Mutations in a minibinder designed against ribosomal protein bL9

The target is large ribosomal subunit protein bL9 from Fusobacteriota.

Target sequence: MAKIQVILLEDVAGQGRKGEIVTVSDGYAHNFLLKGKKGVLATPEELQKIENRKKKEAKKQEEERNKSLELKKLLESKVLDIPVKAGENGKLFGAITSKEIASQIKEELGLDIDKKKIEANIKNLGPDEVHIKLFTDVKAVIKVNVIAK

Starting minibinder: SEEEKKEVLEEFESLIKQARDVMEYDDLTEFKNMSKEAQEEIMKVARGVMKYISKLLNDPRKSKYLSKKQINALEDNYDALRDLLKKMEAVNQ

A model of the two together, with the target as the first chain:
């Protein structure tokens, strides 16, 4: 009985998930898995290639996370003043947009922030908070002071 | 959500591709020349694809992202696989 090990390059229903090593008959492996490019033989060389790729991706993700942590420190380094137009009663005419917040961050801190990552619901003058998602597990909480201009 | 829709569409494409790959054995010529164990392994894939097609079609949270044409394609492939699997089982038994 000829059994061989195949590393799956994609999910195969009934067999396994992408990245799993399956032990299957030689005929099935060659005619279905390898021929269909659904897997590669689990040679030491192929296993090493997969391990190297995983290490490279993990290092890249850690580097991006560390950059996000540095950006968080800069964003949280001071209270950000946001000048707005207010009515005679001190209420805002409308919500402050993420675009306006991103512009003020650029002006005061020199940082380019994607407005789509900004979460804010500011409706009144005075102190408030702005949340910015920088990475999967990294969020900056910026203290702001909304002032009348 | 757009992320959920993208995941469902990727699942759709994967299931259709796998169904097509199994359907390459439709005339049974290559299948009959395989070992009994290799035949069983291919039939296991066919059953798995049918299972996941059924789960996708019967989950309203996912199936809402599929067009009528995509739903019809899943149903057609399910039926084709069922018919082929019956022929495969007869050869394997």
């Amino acid at each position: 009985m000829a059994k061989i090990q195949v590393i799956l390059l994609e999910d195969v229903a009934g067999q396994g998930r992408k990245g799993e090593i399956v032990t299957v008959s030689d005929g099935y492996a060659h005619n279905f898995l390898l021929k269909g490019k659904k897997g590669v033989l689990a040679t030491p060389e192929e296993l090493q290639k997969i391990e190297n790729r995983k290490k490279k991706e993990a290092k890249k993700q850690e580097e991006e996370r560390n950059k996000s942590l540095e950006l968080k420190k800069l964003l949280e380094s001071k209270v950000l003043d946001i000048p707005v137009k207010a009515g005679e009663n001190g209420k805002l005419f409308g919500a402050i947009t993420s675009k306006e917040i991103a512009s003020q961050i650029k002006e005061e801190l020199g940082l380019d922030i994607d407005k789509k990552k900004i979460e804010a619901n500011i409706k009144n003058l005075g102190p408030d908070e702005v949340h910015i998602k920088l990475f999967t597990d990294v969020k900056a909480v910026i203290k702001v002071n909304v002032i009348a201009k | 959500s757009e992320e959920e829709k993208k995941e469902v569409l990727e699942e759709f494409e994967s299931l259709i591709k796998q169904a097509r790959d199994v359907m390459e054995y439709d005339d049974l010529t290559e299948f009959k020349n395989m070992s009994k164990e290799a035949q069983e392994e291919i039939m296991k894939v066919a059953r798995g694809v049918m299972k996941y097609i059924s789960k996708l079609l019967n989950d309203p949270r996912k199936s809402k992202y599929l067009s009528k044409k995509q739903i019809n394609a899943l149903e057609d492939n399910y039926d084709a696989l069922r018919d082929l699997l019956k022929k495969m089982e007869a050869v394997n038994q």

All structures and outcomes below reflect how a structure prediction model sees the interface, and none comes from a laboratory measurement.

The first variant is V22->L/E41->H. In the starting binder, V22 rests against the target's F32, while E41, in helix 3, packs against the target's V24, S25 and Y28 and hydrogen-bonds to the side chain and backbone of S25. The variant is predicted to bind worse and is dropped. It has no reliable modelled pose, so histidine may fail to replace glutamate's hydrogen bonds, leucine may crowd F32, or both.

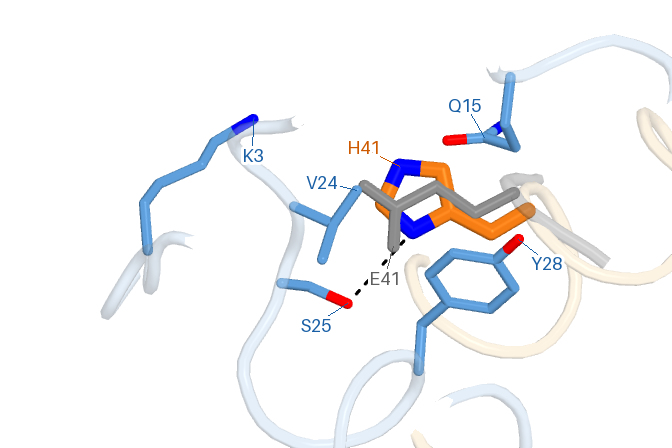
Close-up of E41->H with the old side chain in gray, the new one in orange and the target's K3, Q15, V24, S25 and Y28 in blue. Each close-up shows one of several predicted models, with close polar atoms joined by dashes; the description keeps to bonds found in a majority of the models.

E30->R/E41->T changes the same glutamate together with E30, which only grazes the target's N31 and K35. Predicted affinity is far lower, and the starting design stays. The complex cannot be placed with confidence. Threonine may be too short to reach S25, and arginine could be repelled by K35.

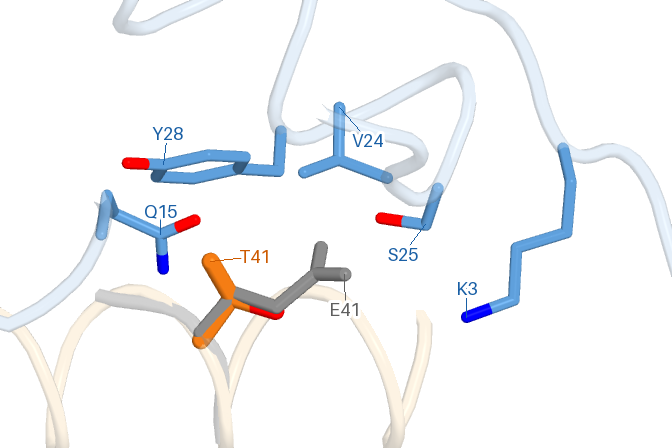
E41->T laid onto the earlier design's pose, with the target's K3, Q15, V24, S25 and Y28.

K36->R alters a helix 3 lysine that has no stable contact with the target. The variant ranks about the same and is not kept. Arginine preserves the charge and likewise finds no lasting partner.

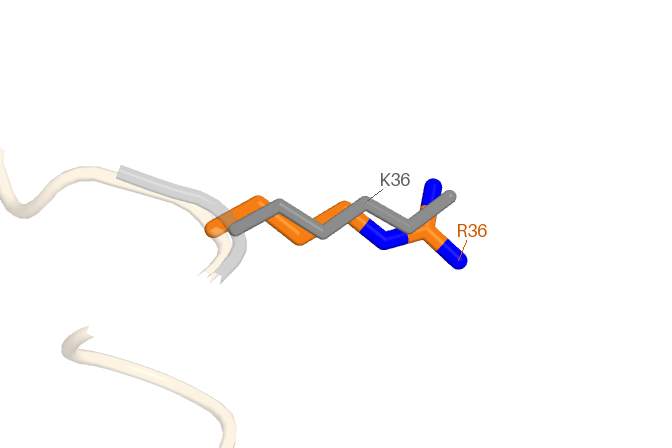
Close-up of K36->R, with no target residue near enough to draw.

V49->F replaces a helix 3 valine that lies against the target's A13. This mutation is predicted to diminish binding sharply and is discarded. No dependable pose emerges, plausibly because the aromatic ring needs more room than the space beside A13 allows.

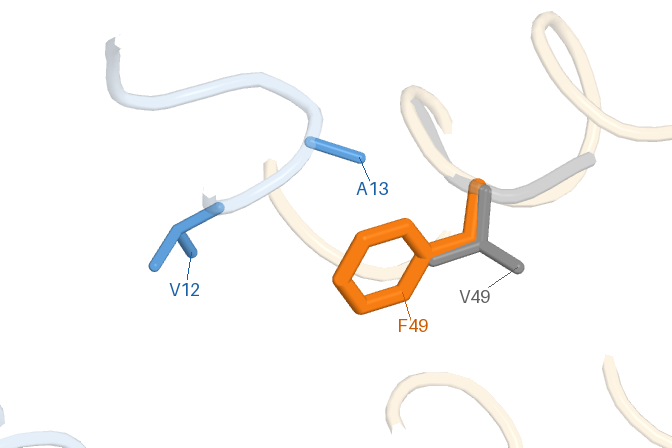
V49->F laid onto the earlier design's pose, with the target's V12 and A13.

In M34->D/E41->A, the glutamate that bonds to the target's S25 changes along with a loop methionine that brushes the target's G27, Y28 and N31. The pair ranks far worse than the starting design, which remains in place. Again the pose is uncertain. Alanine has no side-chain hydrogen bonds to offer, although a new charge at position 34 could also be responsible.

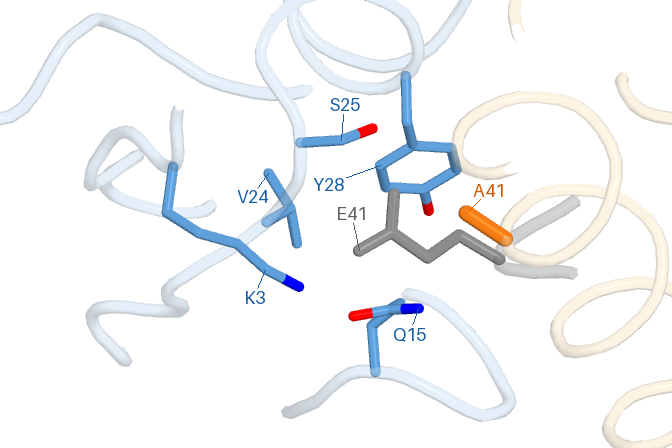
Close-up of E41->A with the target's K3, Q15, V24, S25 and Y28.

A38->S/K64->Q combines a helix 3 alanine that packs against the target's Y28 with a helix 4 lysine lacking any regular target contact. The variant is predicted to bind better and becomes the best design so far. S38 packs against G27 and Y28 of the target and hydrogen-bonds to S25 and the Y28 backbone, while Q64 remains unengaged. A hydroxyl that adds polar contacts with little extra bulk is the likelier explanation, though neither mutation is tested alone.

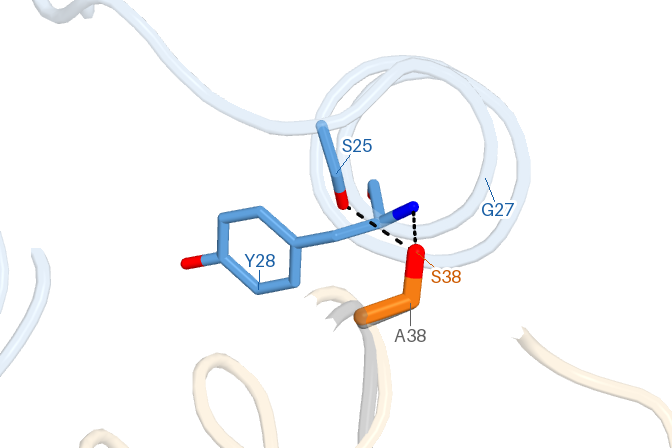
Close-up of A38->S with the target's S25, G27 and Y28.

On this background, Y25->F removes the hydroxyl from a helix 1 tyrosine that hydrogen-bonds to the backbone of the target's N31. The mutation is predicted to boost binding and is carried forward. F25 now packs against N31, as does the binder's E30, and the binder's M34 settles onto the target's G27. Losing the hydrogen bond may let this part of the binder sit more snugly.

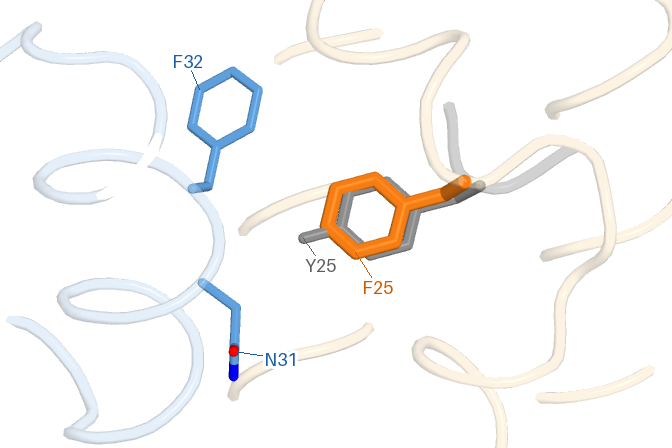
Close-up of Y25->F with the target's N31 and F32.

M34->F exchanges that methionine, now resting on the target's G27, for an aromatic residue. Predicted affinity is essentially unchanged, so methionine stays. F34 packs against the target's N31 instead, while the binder's E30 loses its packing there and its K17 loses a hydrogen bond to the backbone of the target's G36. The gain and the losses may roughly cancel.

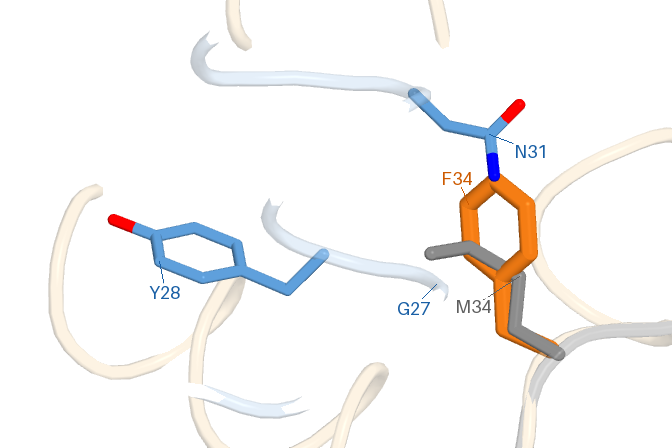
Close-up of M34->F with the target's G27, Y28 and N31.

The next variant is E30->H/Y52->L. The binder's E30 packs against the target's N31 and forms a salt bridge with its K35, and Y52 lies on the target's A13. The pair ranks level with the best design so far and is set aside. H30 gives up the salt bridge but packs against and hydrogen-bonds to N31, L52 still covers A13, and the binder's M34 leaves G27. Both sites appear to accept substitutes, unless opposing effects mask each other.

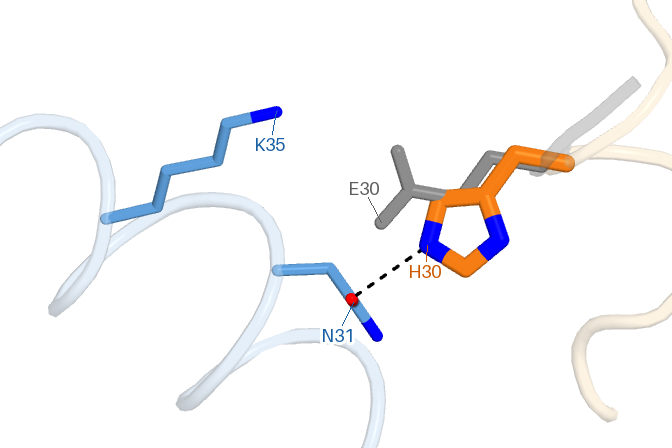
Close-up of E30->H with the target's N31 and K35.

K62->R concerns a helix 4 lysine with no persistent target contact. It is expected neither to help nor to hurt, and is not adopted. Arginine also stays out of the interface, which probably explains the indifference.

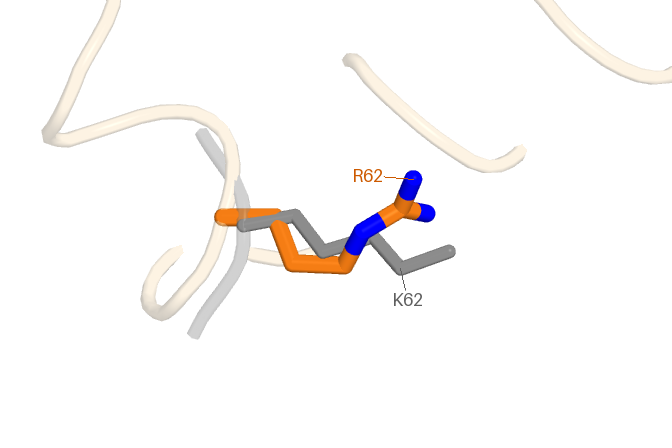
Close-up of K62->R, with no target residue in drawing range.

V49->A shortens the valine that, in the best design so far, only skims the target's A13. Predicted affinity is higher, and the mutation joins those already kept. A49 itself hardly meets A13, but the binder's Q18 now packs against that residue and its E30 hydrogen-bonds to the target's N31. Meanwhile, Q18 loses a hydrogen bond to the backbone of the target's D11, and the binder's V45 no longer packs against the target's V12. Together with the phenylalanine result, this suggests that less bulk at position 49 lets the binder seat better around A13.

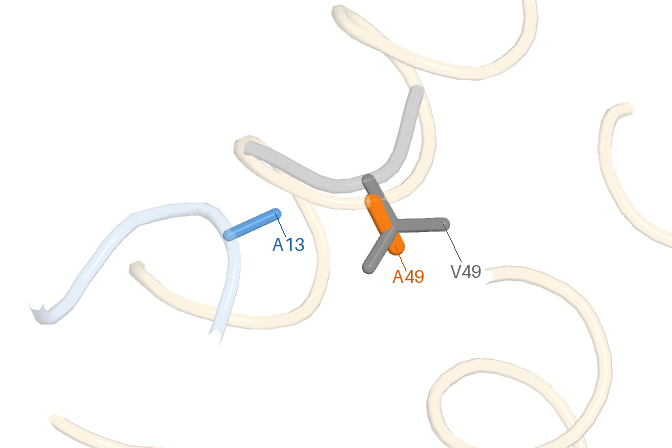
Close-up of V49->A with the target's A13.

M34->F/K62->R brings two earlier mutations together on the updated design, where M34 packs against the target's G27 and N31 and K62 still has no stable partner. The combination is predicted to bind worse and is rejected. F34 touches N31 but not G27, the binder's F25 and E30 both lose their packing against N31, and E30 loses its hydrogen bond as well. R62 remains unengaged. The ring may be displacing its neighbours from N31, a cost that could be greater now that E30 bonds there, but neither mutation is isolated on this background.

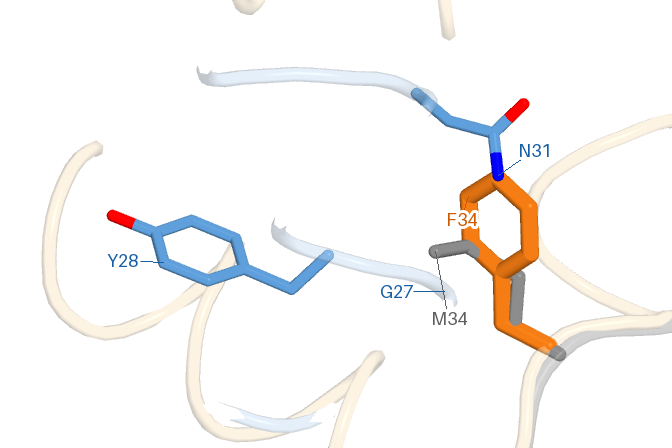
Close-up of M34->F with G27, Y28 and N31 of the target.

E24->Y/E41->M replaces two binder glutamates. E24, in helix 1, forms a salt bridge with the target's K35, and E41 retains its packing and hydrogen bonds around the target's S25. The variant ranks far worse and is abandoned. It yields no trustworthy pose. Tyrosine cannot form the salt bridge and methionine is a poor hydrogen-bond partner, so either loss could contribute.

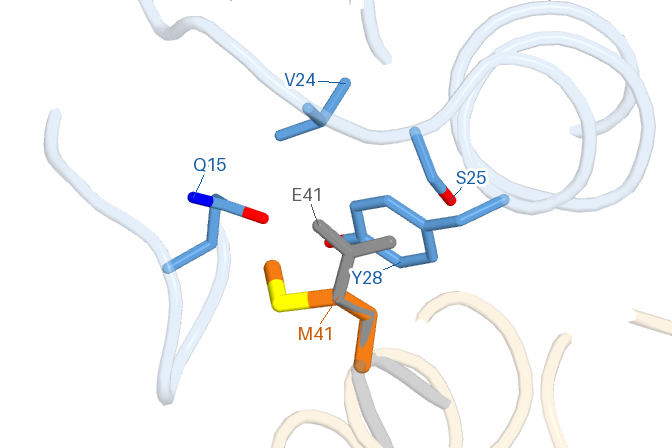
E41->M laid onto the earlier design's pose, with the target's Q15, V24, S25 and Y28.

A90->K changes a helix 5 alanine that has no regular contact with the target. Predicted binding holds steady, and alanine is retained. The lysine gains no lasting contact, so its charge presumably has little to act on.

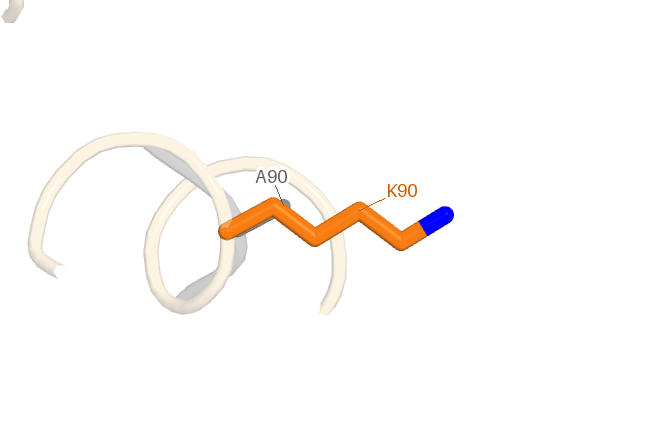
Close-up of A90->K, with no target residue close enough to show.

K32->R modifies a helix 2 lysine that does not consistently touch the target. The ranking hardly moves, and the mutation is left out. Arginine carries the same charge and is no more involved in the interface.

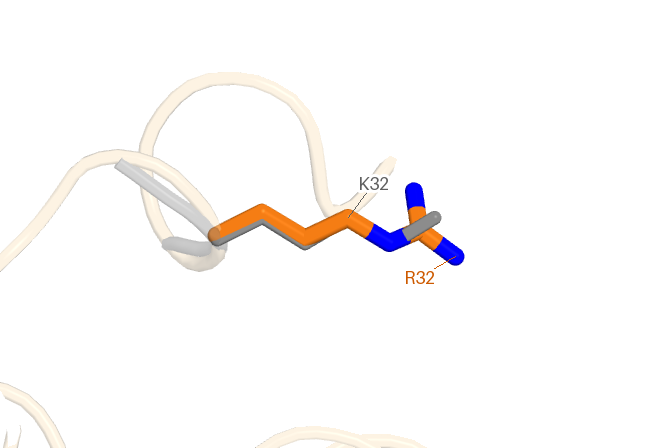
Close-up of K32->R, with no target residue nearby to draw.

R61->E reverses the charge of a helix 4 arginine without a stable target contact. The variant is predicted to bind about as well as the best design so far, which stands. E61 finds no partner either. The binder's E30 loses its hydrogen bond to the target's N31, a change the contacts at position 61 do not explain.

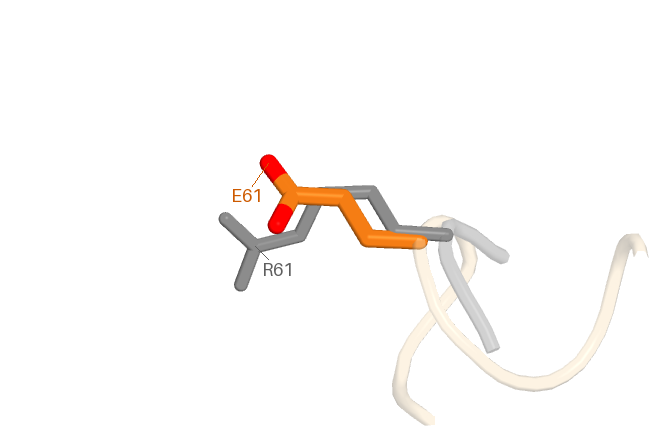
Close-up of R61->E, with no target residue within drawing distance.

The best design overall is Y25->F/A38->S/V49->A/K64->Q. It ranks far better than the starting design, and its interface is predicted with confidence.

Final sequence: SEEEKKEVLEEFESLIKQARDVMEFDDLTEFKNMSKESQEEIMKVARGAMKYISKLLNDPRKSQYLSKKQINALEDNYDALRDLLKKMEAVNQ

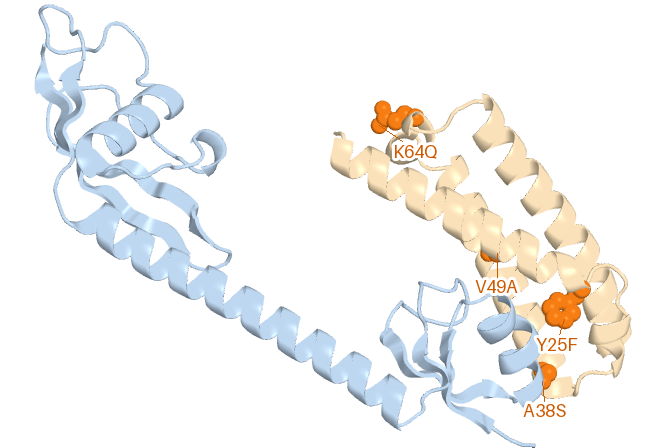
The whole final complex, with the target in pale blue, the binder in pale orange and the side chains that differ from the start as orange spheres.

The predictions favor a binder that meets the target's S25 with hydrogen-bonding side chains: glutamate at position 41 and a small serine at 38, which also reaches the Y28 backbone. Every variant replacing E41 ranks worse, although each carries a second mutation. Beside these polar contacts, the binder's nonpolar V22, I42 and V45 cover the target's aromatic Y28 and F32. Around the target's N31, the favored arrangement is phenylalanine rather than tyrosine at 25, a flexible methionine at 34 and a polar residue at 30. Near the target's A13, where the binder's Q18 and Y52 pack, position 49 does best with a small side chain. The binder's acidic D21, E24 and E37 pair with the target's K38, K35 and K3, respectively, though their individual contributions are untested.

The predictions argue against bulk at position 49 and against giving up E41, and show no benefit from an aromatic ring at 34. The mutations tried at binder positions 32, 36, 61, 62 and 90, which have no lasting contact with the target, make little predicted difference on their own.